This site on the glycine cleavage system H protein of Ralstonia nicotianae poses a mixed chemical problem. Nonpolar side chains lie among acidic ones, across strands, loops and a short stretch of helix, so a minibinder must cover a greasy surface without stranding the neighbouring carboxylates away from water. All structures and outcomes here are computed, with each change judged by a score of the predicted interface rather than by experiment.

Target sequence: MSNTPVELKYTESHEWVRTEADGTLTIGITDLAQEQLGDIVFLELPDTGRQVKQGEAIAVVESVKAASDIYAPVSGEVIASNADATESPESVNEDAYDAWLFKIKPANADDVNALLSADQYQAKAGA

Starting binder: SDVQAELIRLAEEGRFFELRKETARYFRARREAGAPEENLRFFRALKEEMERLLAAATDERTRRQIEAVLKQIDRFIRVLEEDIAARQ

Computed backbone of the complex, before any changes:
Amino acid sequence: MSNTPVELKYTESHEWVRTEADGTLTIGITDLAQEQLGDIVFLELPDTGRQVKQGEAIAVVESVKAASDIYAPVSGEVIASNADATESPESVNEDAYDAWLFKIKPANADDVNALLSADQYQAKAGA
Amino acid sequence: SDVQAELIRLAEEGRFFELRKETARYFRARREAGAPEENLRFFRALKEEMERLLAAATDERTRRQIEAVLKQIDRFIRVLEEDIAARQ
Repeated sequence: MSNTPVELKYTESHEWVRTEADGTLTIGITDLAQEQLGDIVFLELPDTGRQVKQGEAIAVVESVKAASDIYAPVSGEVIASNADATESPESVNEDAYDAWLFKIKPANADDVNALLSADQYQAKAGA
Repeated sequence: SDVQAELIRLAEEGRFFELRKETARYFRARREAGAPEENLRFFRALKEEMERLLAAATDERTRRQIEAVLKQIDRFIRVLEEDIAARQ
């Protein structure tokens, strides 16, 4: 069964978001998303310093079955991308919540509060 | 083939991110075309070329990058073998 940690926020496009102590956001794809994609073989992650808008396609995940865009959950600046994940994309399949993809410094700290709770995400994804 | 030569050139030039990206895109396109035996032969040949480059590499960073490509290719080979088995 897909795991949906209750402490995270989620998007309808299957991104998870963790708010760090300093207010920066760590983003990856959900366990459900990696299950639906199958074996992940390639990740294209955004450059550090890029300014992004909420809903903008900023990364690509490719599996043996499909390629999908990954979207910025909020507007802000990309401050990190996970080079280890690009070198070993299968880590996303092994543990989607450990295999973070990129980090954003949000333009507005409150924007994360509009994202889905675990229960809200499960209700939309479970349908 | 021309695609194999292009992929080998990327590896020789140290363009490993582009190599992994193009190899994955080529794999998906070829798998949709439905010729798994021909595709398996292609990726096995590509694997042999990458193993040759790995054996010749002296730089640890280059070796790690080629090993990552080999892991990717091995995954593609396994998928193609499963495709063939599923038809039988």

The starting binder meets the target through its second and fourth helices. Each candidate is compared with the parent, meaning the best design up to that point.

## Candidate 1: R20W

With R20W, in helix 2, computed binding goes down. The parent's arginine only grazes target F42 and T86, and the tryptophan variant cannot be placed reliably. The bulky indole may fit poorly here, though such light contacts explain little. R20 stays.

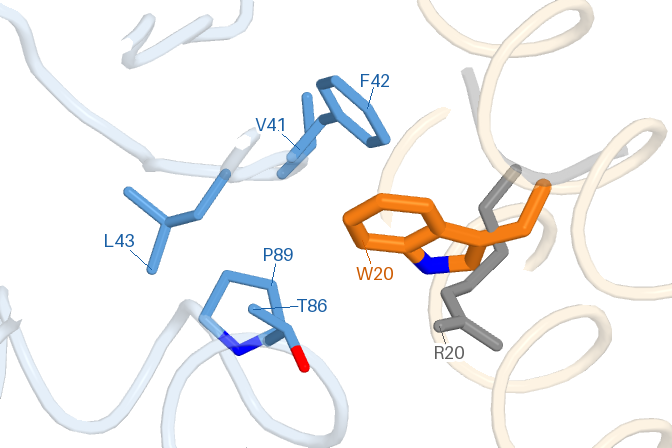
R20W laid onto the parent's pose, with the old side chain gray, the new one orange and target V41, F42, L43, T86 and P89 blue. Each close-up shows one of several predicted models, with close polar atoms joined by dashes; the text follows the consensus of the predictions, so the two can differ.

## Candidate 2: R75D

The helix 4 change R75D is inferior by the score and is dropped. Arginine lies against target D39 and forms a salt bridge with it, whereas aspartate leaves the binding mode uncertain. Repulsion between the two carboxylates is a plausible cause.

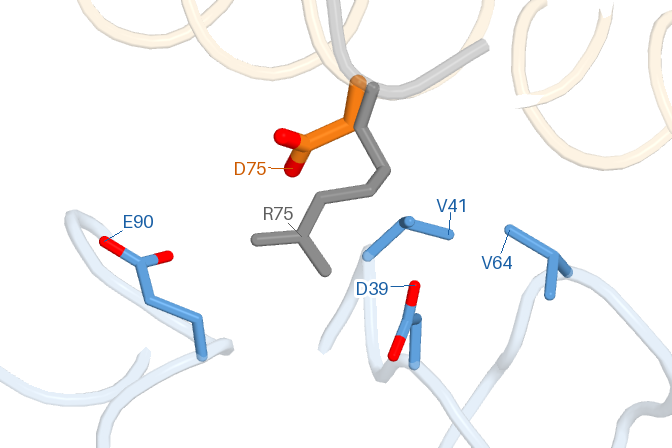
R75D beside target D39, V41, V64 and E90.

## Candidate 3: K71G

Predicted binding is reduced by K71G, also in helix 4. The lysine pairs with target E90, and with glycine no dependable complex emerges. Losing that charge pair probably matters, and glycine may also loosen the helix. The parent stands.

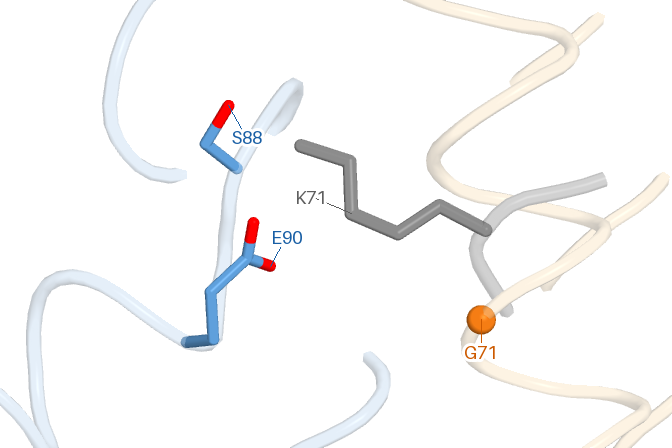
K71G with target S88 and E90.

## Candidate 4: K21I

K21I, in helix 2, lowers computed binding and is not kept. Lysine does two jobs here, resting against target F42 while its amino group pairs with target E44. Isoleucine cannot supply the charge, which may be why the variant's placement is uncertain.

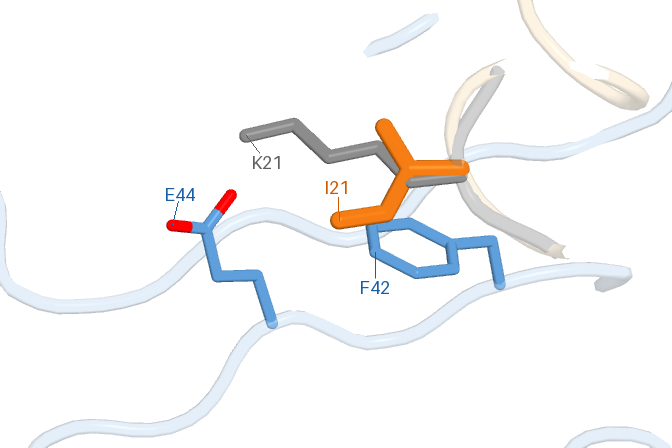
K21I superposed on the parent's pose, near target F42 and E44.

## Candidate 5: A24P

A24P, in helix 2, is far superior by the score. Alanine scarcely reaches target V41, F42 and E62, while proline sits against V41, and binder R28 gains a hydrogen bond to the backbone of target S63. Proline often disrupts helices, but here its compact ring may fill a gap or shift the helix into a closer fit. This candidate becomes the parent.

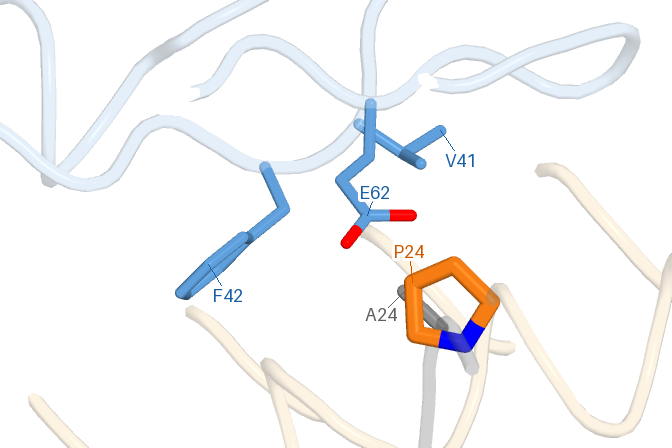
A24P facing target V41, F42 and E62.

## Candidate 6: F27I

Computed binding falls steeply with F27I, in helix 2. The phenyl ring covers V64 in a target loop, and the isoleucine variant has no well-defined docking. A shorter, β-branched side chain seems a poor substitute for the ring, despite being hydrophobic. F27 is retained.

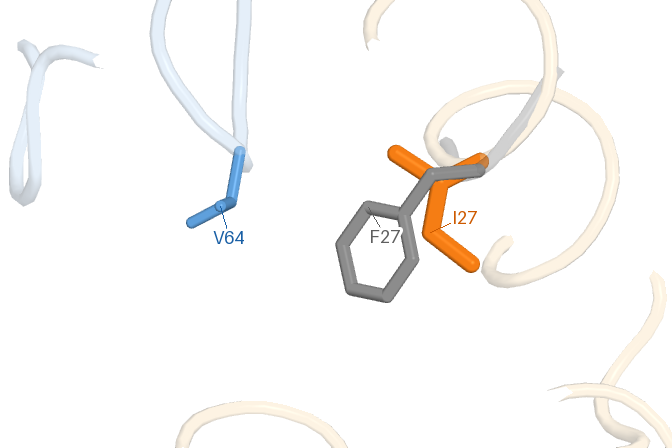
F27I next to target V64.

## Candidate 7: F27N

At the same position, F27N is far inferior by the score and is discarded. Asparagine trades packing against target V64 for a hydrogen bond to its backbone. Binder R28 loses both its contact with V64 and its bond to the target S63 backbone. New contacts, of binder P24 with target E62 and binder V79 with target V64, apparently fail to offset these losses.

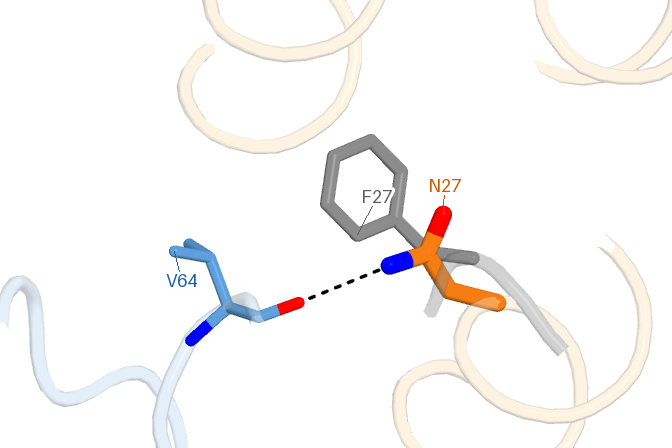
F27N next to target V64.

## Candidate 8: K71R

Predicted binding is improved by K71R, which joins A24P in the parent. Both side chains form a salt bridge with target E90, but lysine hydrogen-bonds to target S88, whereas arginine bonds to the backbone of target E87. The longer reach and multiple donors of arginine probably suit this cluster of oxygen atoms.

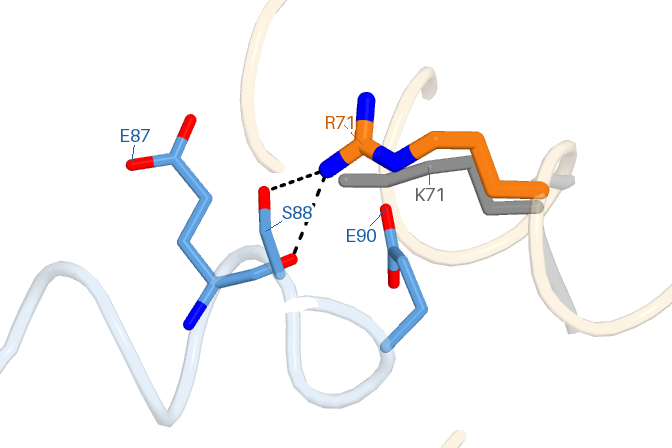
K71R among target E87, S88 and E90.

## Candidate 9: R25V

R25V, in helix 2, leaves predicted binding essentially unchanged. The arginine's salt bridge to target E62 gives way to a glancing valine contact, while binder P24 comes to rest against E62. The bridge appears dispensable, perhaps because binder R28 also pairs with that glutamate. The parent keeps R25.

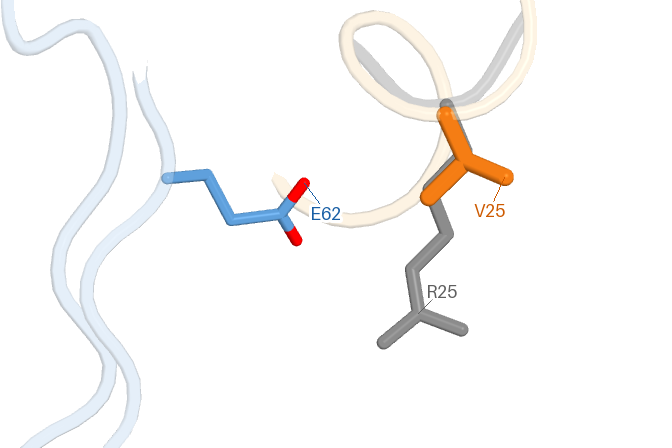
R25V opposite target E62.

## Candidate 10: R75K

By the score, R75K is about level with the parent and is not adopted. Arginine contacts target D39 and V41 and pairs with the D39 carboxylate, while lysine keeps only the V41 contact. This suggests that a direct salt bridge from position 75 adds little.

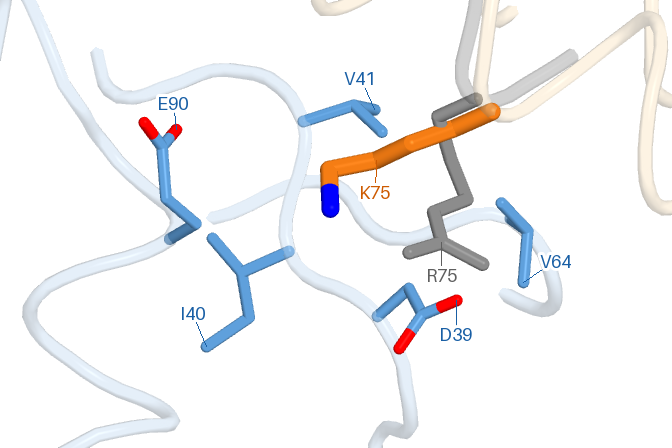
R75K with target D39, I40, V41, V64 and E90.

## Candidate 11: K21L

With K21L, predicted binding is greatly reduced. Lysine's contacts with target F42 and E44 give way to a complex that cannot be modelled with confidence. Leucine is well suited to helices, so its failure alongside isoleucine points to the missing charge more than to branching. K21 remains.

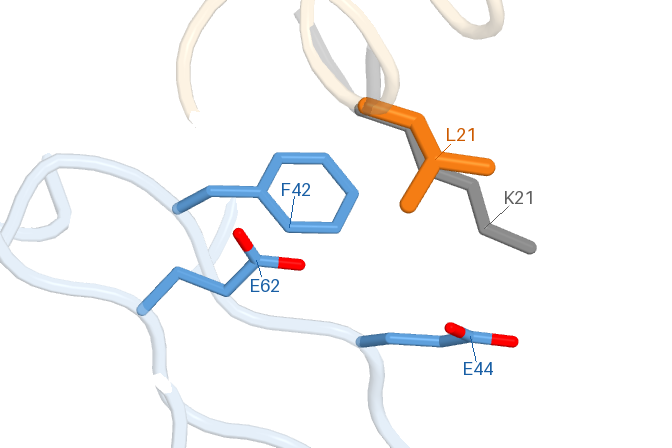
K21L near target F42, E44 and E62.

## Candidate 12: R75T

Computed binding goes up with R75T, and the change is carried forward. Threonine gives up the salt bridge but still fits against target D39 and V41. Binder R78 now pairs with D39, and binder Q72 gains contact with V41. A small neutral residue may let the helix settle closer while a neighbour supplies the charge, without the repulsion expected from aspartate.

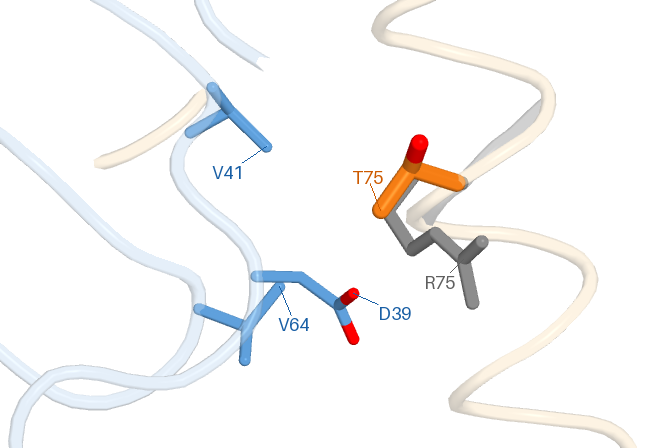
R75T beside target D39, V41 and V64.

## Candidate 13: R28A

The helix 2 change R28A sharply reduces predicted binding. Arginine forms a salt bridge with target E62, hydrogen-bonds to the S63 backbone and lies along V64, K65 and A66 of the target loop. Alanine makes no lasting contact, so the loss of this whole network is the likely cause. The parent is unaltered.

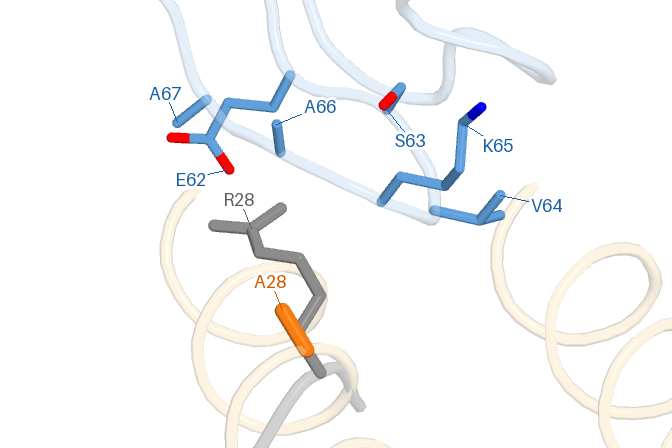
R28A along target residues E62 to A67.

## Candidate 14: F27W

F27W is inferior by the score and is set aside. Tryptophan preserves the packing against target V64 and adds a hydrogen bond to its backbone, but binder R28 loses contact with target K65. The larger ring may crowd that arginine. Its smaller penalty than isoleucine or asparagine, although against a different parent, is consistent with an aromatic preference.

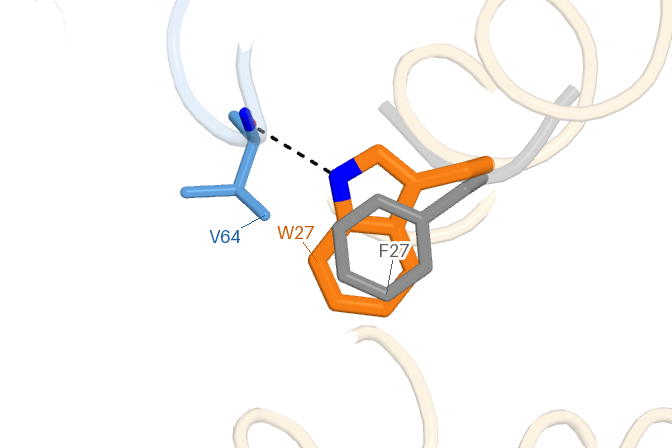
F27W next to target V64.

## Candidate 15: R28N

Computed binding drops a long way with R28N. Asparagine keeps the hydrogen bond to the target S63 backbone but loses the E62 salt bridge and the packing along the loop. Binder R71 also loses a hydrogen bond that it makes to target S88 in the current parent. The backbone bond alone seems insufficient, and R28 stays.

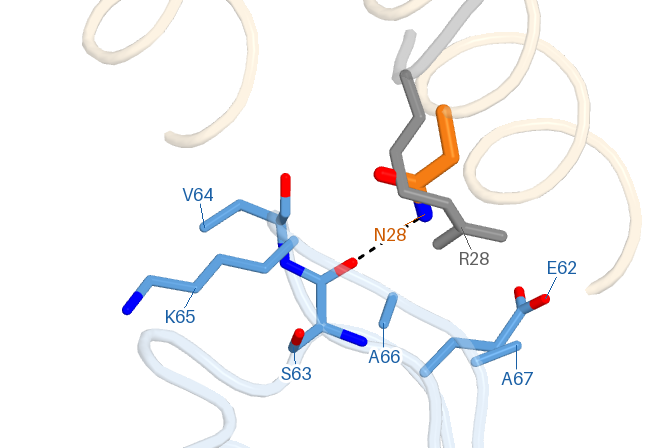
R28N along target residues E62 to A67.

## Candidate 16: R30A

Predicted binding is about the same with R30A, in helix 2. Neither arginine nor alanine contacts the target consistently, which fits a position outside the interface. The change is not taken up.

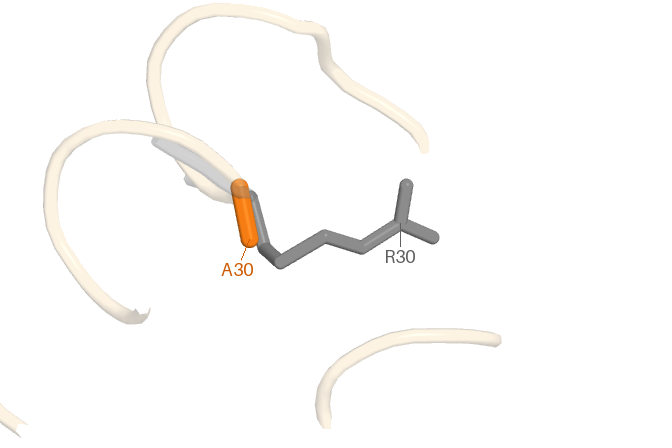
R30A, with no target residue near enough to draw.

## Candidate 17: R87A

R87A, near the binder's C terminus in helix 4, makes no appreciable difference by the score. This position has no sustained contact with the target before or after the change, and the parent is kept.

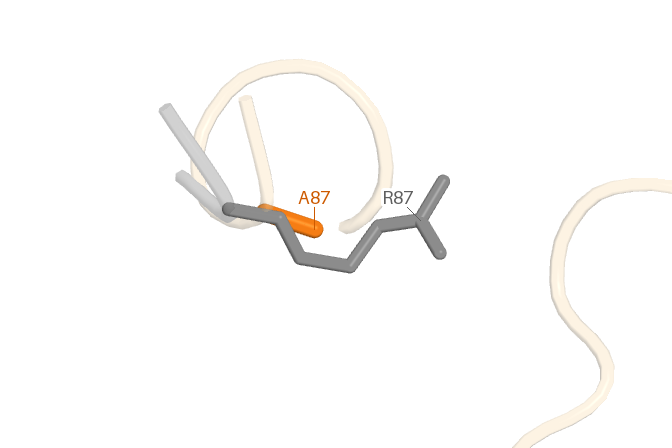
Binder change R87A, with no target residue in range.

## The resulting design

The best design carries A24P, K71R and R75T. Its predicted binding is greatly improved over the start, and its interface is modelled with confidence.

Final binder: SDVQAELIRLAEEGRFFELRKETPRYFRARREAGAPEENLRFFRALKEEMERLLAAATDERTRRQIEAVLRQIDTFIRVLEEDIAARQ

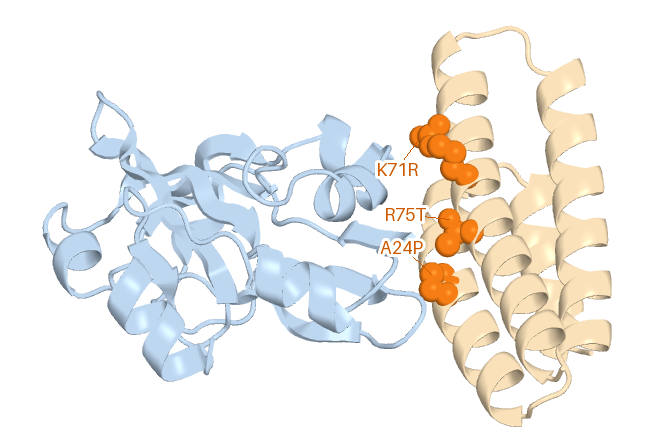
The final complex, with the target pale blue, the binder pale orange and the side chains from A24P, K71R and R75T as orange spheres.

## What the target asks of a binder

The predictions favor close packing over target V41, F42 and V64, bordered by basic side chains that reach the surrounding acids. On binder helix 2, this means lysine at 21 to span target F42 and E44, proline at 24 against target V41, phenylalanine at 27 over target V64, and arginine at 28 to engage the target from E62 to A66. On helix 4, they favor arginine at 71 for target E90, S88 and the E87 backbone, and a small neutral threonine at 75, with binder R78 serving target D39.

Other binder residues complete the modelled interface, although no candidate tests them. F17 rests on target F42, F76 covers target V41 and V64, Q72 bonds to the target V41 backbone, and R64 pairs with target E87.

The predictions disfavor aliphatic replacements for binder K21, short side chains at 28, tryptophan at 20, glycine at 71 and an acid at 75, as well as every replacement tried for F27. Binder positions 25, 30 and 87 tolerate the changes tried. An added hydrogen bond need not improve computed binding, and a lost salt bridge need not reduce it. The charged residues most worth preserving appear to be those that combine an ion pair with packing or hydrogen bonds that no neighbour can take over.